Target, a DUF1871 domain-containing protein from Acinetobacter: MNTEDKSDFFIHQLHEILLKDWDPKNIQKKPEFEDEYDSYIEDLLDIFAEENASQTQIVELLLYIEDTLSLKPNEKRAVSVADKIWQAFEEFIS

Starting antibody Fv, numbered sequentially along each chain: VH: EVQLQQSGPELVKPGASVKMSCKASGYTSTKYVMNWVKQSHGKSLEWIGRIYSNLGIIFYNQKFKGKATLTVDKSSRTAHMELRSLTSADSALYFCVRDDPRPFGLKEYWGQGTTVTVSS VL: DILLTQSPAILSVSPGERVSFSCRASQSIINYLHWYQQRTNGSPRLVIKYANQLASGIPSRFSGSGSGTDFTLSINSVESEDIADYYCQQSFSGPYTFGGGTKLEIK

In silico complex, binder last:
């Protein structure tokens, strides 16, 4: 798999995780909203661009966004989703 | 702490290419993200693209695809932008920009700018 | 592309006055709106990030508000060092875009 294909797959994985596993607005079955979380993909890439990127930073980001959206933060979901995002990142850099 | 030093002004002919540089200093230079911004006539600002060099991911403004190429040399901590097939519309001030990720980062660093002048 | 419309083009105020800058987006950008200051011959400098978060090193007389499509940058009591052009910028959807700017002048 070339570098461009690998990157596209990683971004696709992030999109799927945010929409299907995180989904704090409960919109995943409404196709007109499938891109609702796309802006947060770059927030994740910003974390991964740090030399000291960590899974904790992802948890903190997800909880921060939930609070910004005036939703009750869900720490258990944030930890579970952050783990999936981290696994996708580890596959990407392997 | 962080300084972005850009290469000097360029005076070039139409049809030529130019490659400018942006070097980060300080220990935060291990960040792998860089943006490039064009400022025309001292006012209009346009985002060109964002590069995540450690990830091999580049987002371009579609307007600048084919015009601009973004690269980073990690060993020298130098980001580059090449502009090709230059016309008078490309005459502008070009900035490199680096920011910290949210939720914690509220710092953003801009280079001093590289002036490109395209003349016959 | 998301269009950001800044108004007015020029604000002229006396020192100590409150001033507000307007930025309107062509579609909702939630809170992905950032404000920059650019002094004559200087590079842009981040003032407000994500609509209302004060950037590092920016005086507390600066504040931001708004969400969705309408955003405001305010300076509570203008000082001479605040003379500059002010730009809004969105990072909600690529390509990132900037407003046309508002020039702040002192009478």
């Amino acid at each position: 798999m070339n570098t461009e294909d690998k990157s596209d797959f990683f971004i696709h994985q992030l999109h799927e995780i945010l929409l299907k596993d995180w989904d704090p607005k409960n919109i995943q079955k409404k196709p007109e909203f499938e891109d609702e979380y796309d802006s947060y993909i770059e927030d994740l890439l910003d974390i991964f661009a740090e030399e000291n990127a960590s899974q904790t930073q992802i948890v903190e980001l997800l909880l921060y966004i939930e609070d910004t959206l005036s939703l009750k933060p869900n720490e258990k979901r944030a930890v579970s989703v952050a783990d999936k995002i981290w696994q996708a990142f580890e596959e990407f850099i392997s | 702490e962080v300084q972005l030093q850009q290469s000097g002004p360029e005076l070039v002919k139409p049809g030529a290419s130019v490659k400018m540089s942006c070097k980060a200093s300080g220990y935060t230079s291990t960040k792998y993200v860089m943006n490039w911004v064009k400022q025309s006539h001292g006012k209009s600002l346009e985002w060109i693209g964002r590069i995540y060099s450690n990830l091999g991911i580049i987002f371009y403004n579609q307007k600048f695809k084919g015009k601009a190429t973004l690269t980073v040399d990690k060993s020298s901590r130098t980001a580059h932008m090449e502009l090709r097939s230059l016309t008078s519309a490309d005459s502008a001030l070009y900035f490199c920009v680096r920011d910290d990720p949210r939720p914690f980062g509220l710092k953003e660093y801009w280079g001093q700018g590289t002036t490109v002048t395209v003349s016959s | 592309d998301i269009l950001l419309t800044q108004s007015p083009a020029i604000l002229s105020v006396s020192p100590g006055e409150r001033v507000s800058f307007s930025c309107r987006a062509s579609q909702s950008i939630i809170n992905y709106l950032h404000w920059y200051q650019q002094r004559t011959n200087g590079s842009p400098r981040l003032v407000i990030k994500y609509a209302n978060q004060l950037a590092s090193g920016i005086p507390s007389r600066f504040s931001g508000s708004g969400s969705g499509t309408d955003f405001t940058l305010s300076i509570n009591s203008v000082e001479s060092e605040d003379i500059a052009d002010y730009y809004c910028q969105q990072s909600f959807s690529g390509p990132y875009t900037f407003g046309g700017g508002t020039k702040l002048e002192i009478k």

All structures and binding changes here are computed predictions, not observations.

## Variant 1

VH Thr30 rests against the target's Glu51, and VL Phe92 against Ser39. With VH T30I and VL F92E, does the antibody hold on as well as the starting design, our first reference?

No, it is predicted to hold far less well, with no reliable bound arrangement. Glu92 may be unwelcome on this acidic surface, but neither substitution is tested alone.

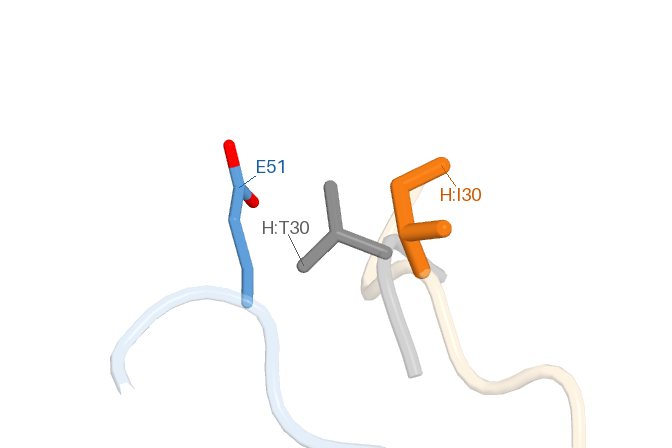
VH T30I beside Glu51, with the old side chain gray, the new one orange and target residues blue. Throughout, dashed lines are the polar contacts of just the one model drawn; the text counts only contacts that most of the models share.

## Variant 2

VH Lys31 forms a salt bridge with Glu50, VH Arg102 pairs with Asp43 and touches Tyr64, and VL Tyr96 hydrogen-bonds to Glu42. Should we expect VH K31R, VH R102M and VL Y96F to change binding?

Yes, predicted binding is much worse, and the placement is uncertain. Arg31 keeps its charge, but methionine cannot form a salt bridge and phenylalanine lacks tyrosine's hydroxyl, so two target carboxylates may lose their partners.

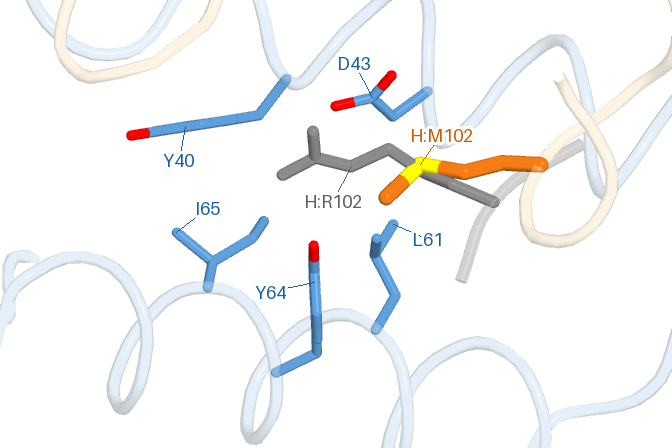
VH R102M with the target's Tyr40, Asp43, Leu61 and Tyr64.

## Variant 3

VH Asp99 sits near the like-charged Asp46, while VL Tyr32 lies against Ser39 and Tyr40 and hydrogen-bonds to Asp43. Do VH D99R and VL Y32R leave the target more firmly bound?

Yes, more firmly in the prediction, and this becomes the reference. Arg99 forms salt bridges with Glu42 and Asp46. Arg32 stays against Ser39 and Tyr40, now hydrogen-bonding to Ser39. VH Arg50 switches from Asp46 to Glu42, and VH Phe104 meets Tyr64. Turning repulsion into attraction plausibly helps, although the two substitutions share the credit.

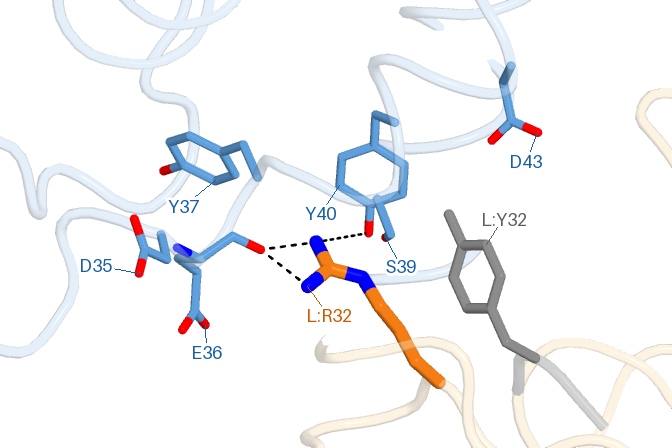
VL Y32R with the target's Asp35, Ser39, Tyr40 and Asp43.

## Variant 4

VH Asn54 hydrogen-bonds to the backbone of Ala49, and VH Ile57 contacts Ser7 and Leu45. Is there a penalty for VH N54Y with VH I57V?

Yes, a large predicted one, and the model finds no convincing complex. A bulky tyrosine may be unable to reproduce the backbone bond, while the shorter valine may cover Leu45 less well.

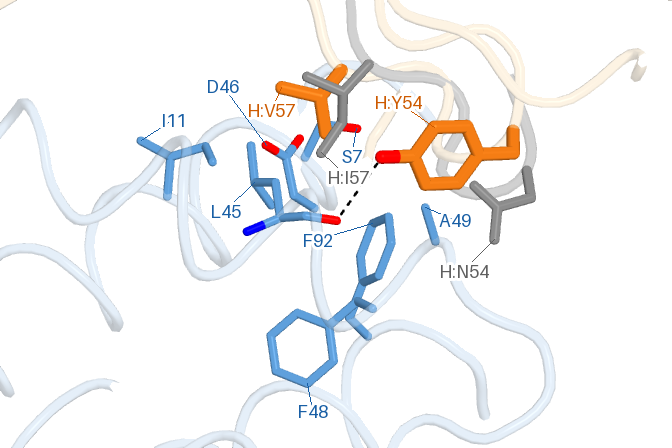
VH N54Y and I57V with the target's Ser7, Leu45, Phe48 and Ala49.

## Variant 5

In the reference, VH Arg102 now only grazes Gln57 and Glu60, VH Lys107 has no lasting target contact, and VL Phe92 brushes Glu36. Does the antibody hold on as well with VH R102K, VH K107T and VL F92M?

Yes, it is predicted to hold even better, and all three are carried forward. Lys102 lightly touches Asp46 and Glu50, Met92 skims Glu36 and Ser39, and Thr107 stays clear. The antibody shifts, bringing VH Leu55 onto Ala49 and VH Ile57 onto the target's Phe10 and Phe92, while VH Thr30 and Lys31 stop packing on Glu51 and Glu50. The new nonpolar packing may explain more than the substituted residues' own slight contacts.

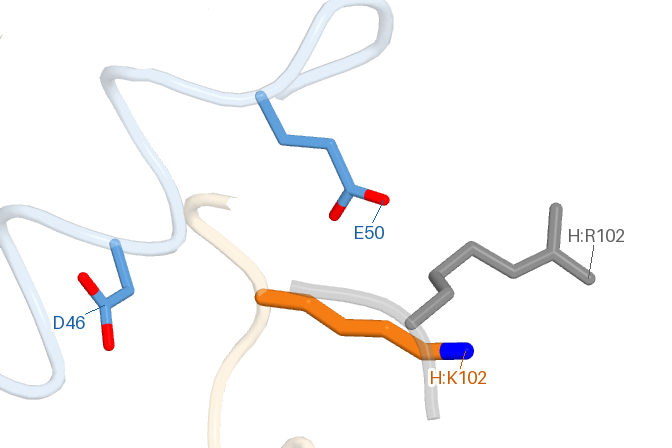
VH R102K near Asp46 and Glu50, with the old binder laid onto the new pose.

## Variant 6

VH Asn54 still bonds to the Ala49 backbone, VL Met92 skims Glu36 and Ser39, and VL Gly94 makes no steady contact. Should we expect VH N54K, VL M92F and VL G94D to change binding?

Yes, for the better according to the model, making this the reference. Lys54 touches Ala49 and hydrogen-bonds to the backbone of Phe48 and Glu50. The restored VL Phe92 just reaches Ser39, and Asp94 stays off the target. VH Ile57 loses Ile11 and Leu45. Lysine's amino group suits the exposed carbonyls at a helix end, making it a likely, though unproven, contributor.

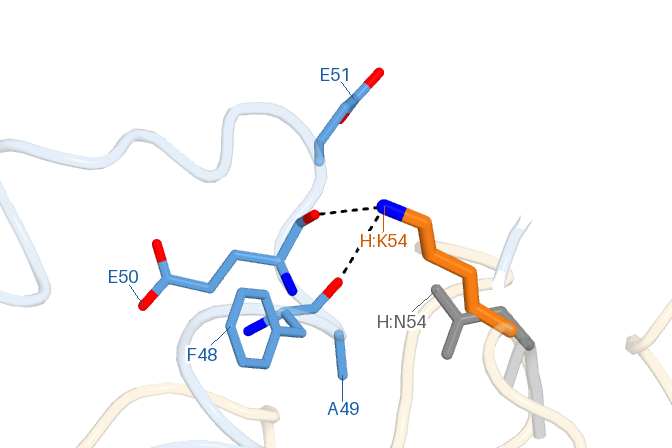
VH N54K with the target's Phe48, Ala49, Glu50 and Glu51.

## Variant 7

VH Tyr52 covers Leu45, VH Phe104 lies against Asp43, Leu61 and Tyr64, and VL Tyr96 bonds to Glu42. Is the target held more firmly with VH Y52S, VH F104L and VL Y96H?

No, far less firmly in the prediction, with no trustworthy pose. Serine is probably too small to cover Leu45, and histidine may fall short of Glu42. Leucine's share of the loss cannot be judged here.

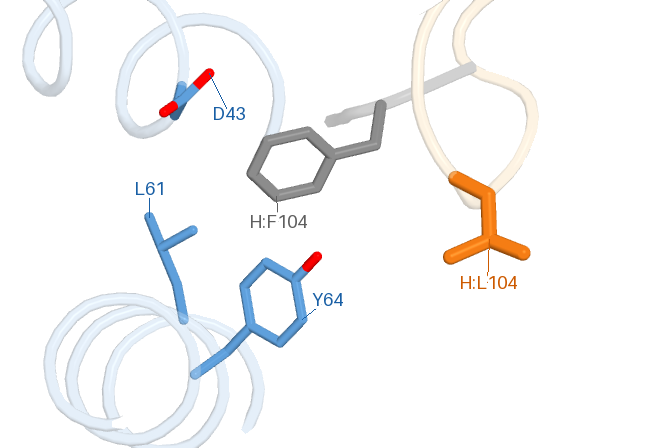
VH F104L with Asp43, Leu61 and Tyr64, the variant laid onto the reference pose.

## Variant 8

The same three aromatic residues meet Leu45, the patch around Tyr64, and Glu42. Is there any cost to VH Y52K, VH F104V and VL Y96D?

Yes, the computed cost is large, and the binding geometry is unresolved. Lysine would bring a charge beside nonpolar Leu45, valine offers less packing surface, and aspartate could repel Glu42.

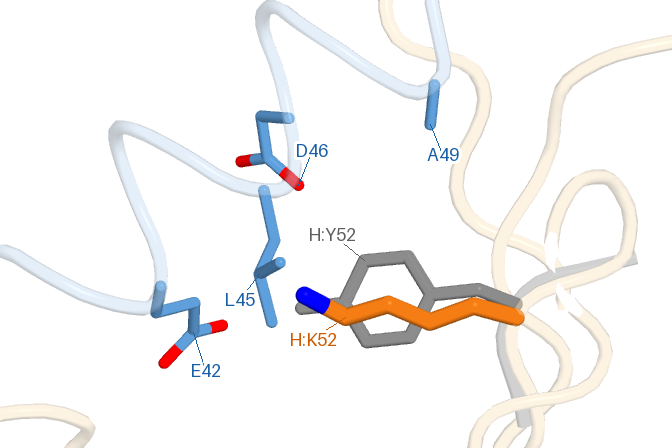
VH Y52K with Glu42, Leu45 and Asp46, the variant laid onto the reference pose.

## Variant 9

VH Leu55 nestles among the target's Leu45, Phe48, Ala49 and Phe92. VH Lys102 grazes Asp46 and Glu50, and VH Phe104 meets Asp43, Leu61 and Tyr64. Does the grip survive VH L55D, K102G and F104G?

No, it is predicted to weaken greatly, and no dependable complex emerges. Burying aspartate in a hydrophobic patch is usually costly, and the glycines remove side chains and may loosen CDR-H3.

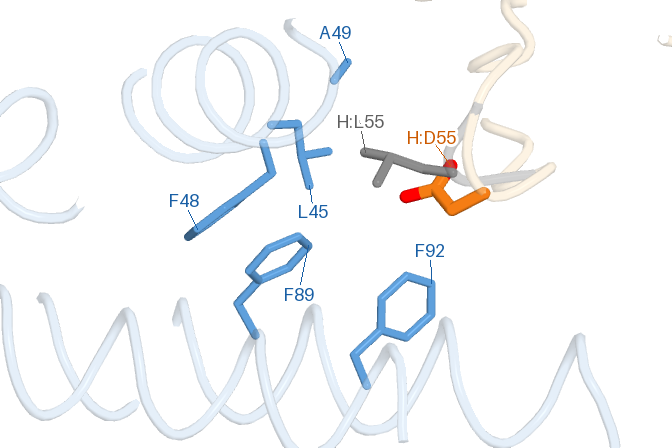
VH L55D with the target's Leu45, Phe48 and Phe92, the variant laid onto the reference pose.

## Variant 10

Beside VH Leu55 and its hydrophobic patch, VH Ile57 contacts the target's Phe10 and Phe92, while VL Phe92 brushes Ser39. Should we expect VH L55G, VH I57L and VL F92W to leave binding intact?

No, modelled binding is far worse, with the antibody's position in doubt. Glycine would leave the patch uncovered, though leucine's different branching or tryptophan's bulk could also contribute.

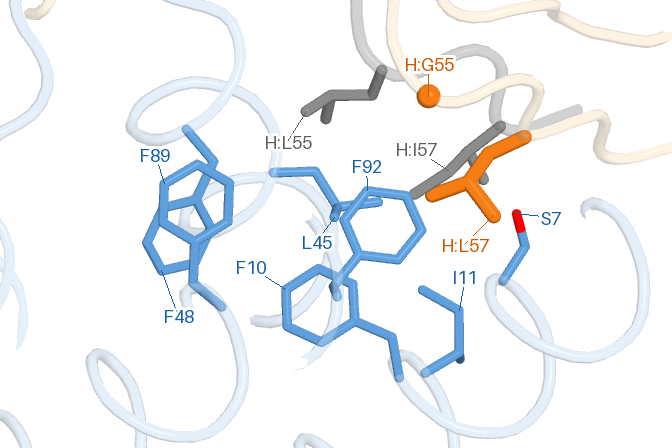
VH L55G and I57L with the target's Phe10, Leu45, Phe48 and Phe92, the variant laid onto the reference pose.

## Variant 11

VH Lys54 bonds to the target backbone, VH Arg99 pairs with Glu42 and Asp46, and VL Arg32 now pairs with Asp43. Do VH K54N, VH R99D and VL R32Y, all returns to starting residues, tighten binding?

No, it is predicted to be much looser, and no pose is credible. Three positive charges disappear and a negative one returns near Asp46, which suggests that charge matching matters across these positions together.

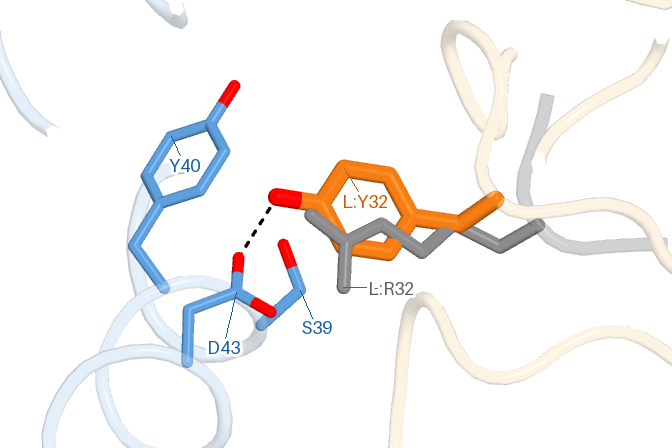
VL R32Y with the target's Ser39, Tyr40 and Asp43.

## Variant 12

VH Ile57 rests on the target's Phe10 and Phe92, and VH Pro101 on Asp46 and Ala49. Is there a penalty for VH I57L with VH P101H?

Yes, a large one is predicted. Leu57 keeps Phe92 but trades Phe10 for Ser7 and Leu45. His101 retains proline's partners, while VH Pro103 loses Ile47. Removing a proline may disturb the loop's shape, but these modest contact changes do not explain so large a drop.

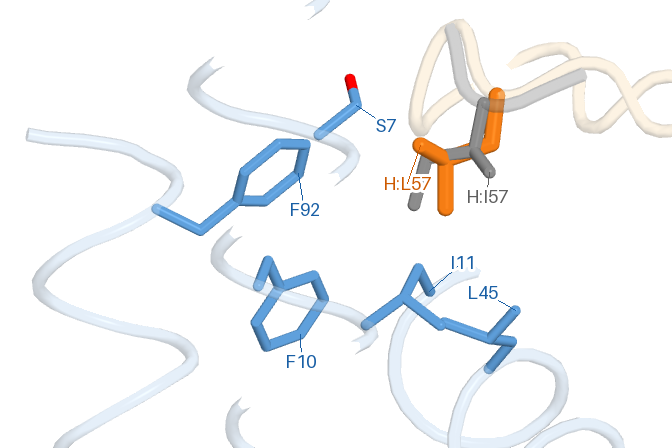
VH I57L with the target's Ser7, Phe10, Leu45 and Phe92.

## Variant 13

VH Lys54 bonds to the Phe48 and Glu50 backbone, VL Arg32 pairs with Asp43, and VL Asp94 has no steady partner. Does the antibody hold as well with VH K54Y, VL R32K and VL D94L?

No, it is expected to hold far less well. Lys32 keeps the Asp43 salt bridge and adds a bond to the Ser39 backbone, but Tyr54 only grazes Phe48. Leu94 packs against Glu42, which swaps its salt bridge from VH Arg99 to VH Arg50. The lost backbone bonds are a likely cause, consistent with the earlier Tyr54 variant, though rearrangement around Glu42 may also matter.

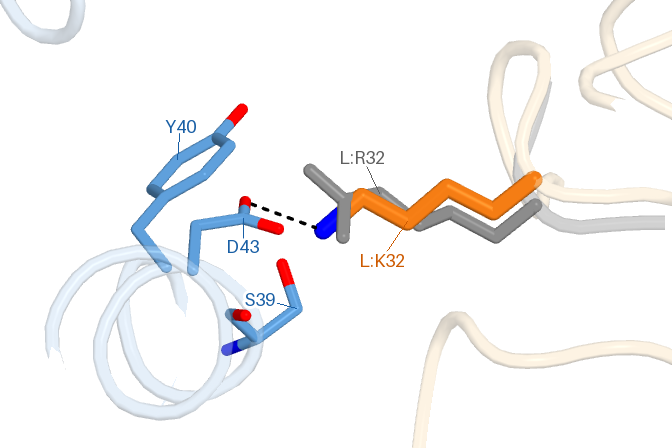
VL R32K with the target's Ser39, Tyr40 and Asp43.

## Variant 14

VH Lys31 brushes Ala49, VH Phe104 contacts Asp43, Leu61 and Tyr64, and VH Gly105 has no lasting contact. Should we expect VH K31S, F104L and G105S to change binding?

No, predicted binding is about the same, and the reference stays. Ser31 hydrogen-bonds to the Ala49 backbone, Leu104 keeps Leu61 and Tyr64 but loses Asp43, and Ser105 stays clear. Leucine seems adequate here, pointing toward the Tyr52 or Tyr96 substitutions as the trouble in variant 7.

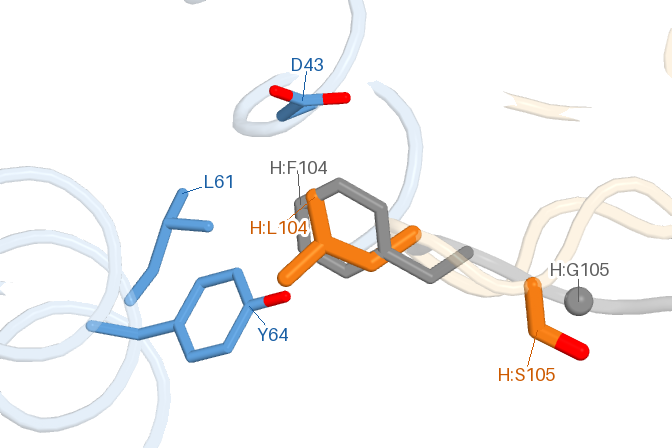
VH F104L and G105S with the target's Asp43, Leu61 and Tyr64.

## Variant 15

VH Val33 and VH Arg50 lightly touch Asp46 and Glu42 respectively, and VH Phe104 covers the patch around Tyr64. Do VH V33P, R50H and F104P give a firmer hold?

No, the computed hold is far weaker, with no well-defined complex. The prolines may distort their loops, and histidine gives up most of the positive charge near Glu42.

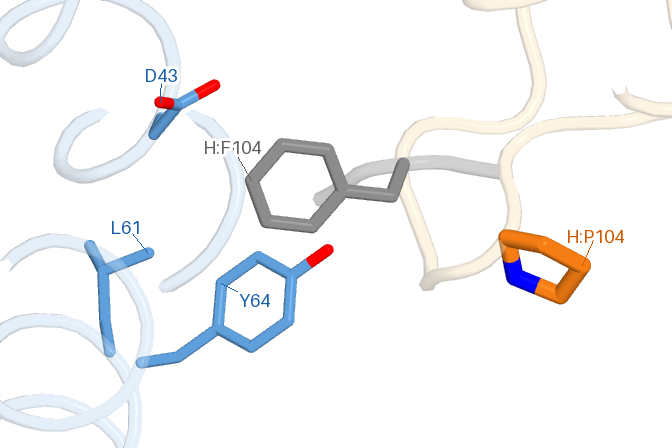
VH F104P with Asp43, Leu61 and Tyr64, the variant laid onto the reference pose.

## What the target wants

Variant 6 is best overall, with a confidently modelled interface and far better predicted binding than the start. It carries VH N54K, D99R, R102K and K107T, plus VL Y32R and G94D.

Final sequence: VH: EVQLQQSGPELVKPGASVKMSCKASGYTSTKYVMNWVKQSHGKSLEWIGRIYSKLGIIFYNQKFKGKATLTVDKSSRTAHMELRSLTSADSALYFCVRRDPKPFGLTEYWGQGTTVTVSS VL: DILLTQSPAILSVSPGERVSFSCRASQSIINRLHWYQQRTNGSPRLVIKYANQLASGIPSRFSGSGSGTDFTLSINSVESEDIADYYCQQSFSDPYTFGGGTKLEIK

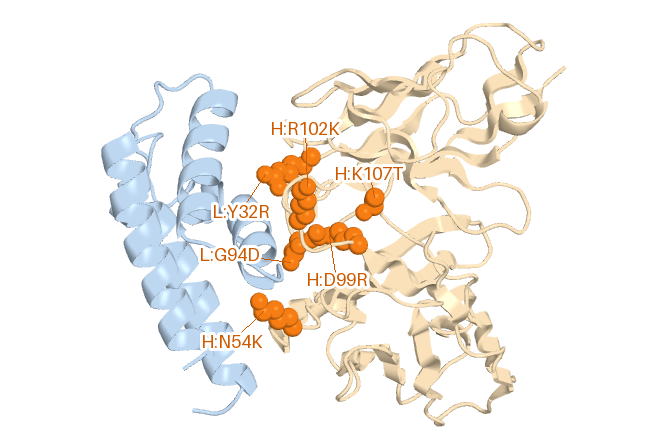
The final complex, with the target pale blue, the antibody pale orange and side chains that differ from the start as orange spheres.

The predictions favor positive charges and hydrogen-bond donors facing the target's acidic helix: VH Arg99 for Glu42 and Asp46, VL Arg32 for Asp43, and VL Tyr96 for Glu42. At the helix end, they favor VH Lys54 bonding to the backbone.

They also favor nonpolar cover from VH Tyr52, Leu55, Ile57 and Phe59 over the target's Phe10, Ile11, Leu45, Phe48 and Phe92. VH Pro101 and Pro103 fit along Asp46, Ile47 and Ala49, while Leu61 and Tyr64 suit phenylalanine or apparently leucine at VH 104.

Because substitutions came in groups, the warnings are inferences: avoid acids facing the target's carboxylates, tiny or charged residues on its hydrophobic patches, tyrosine at VH 54, and replacing VH Ile57 or VL Tyr96, even with similar side chains.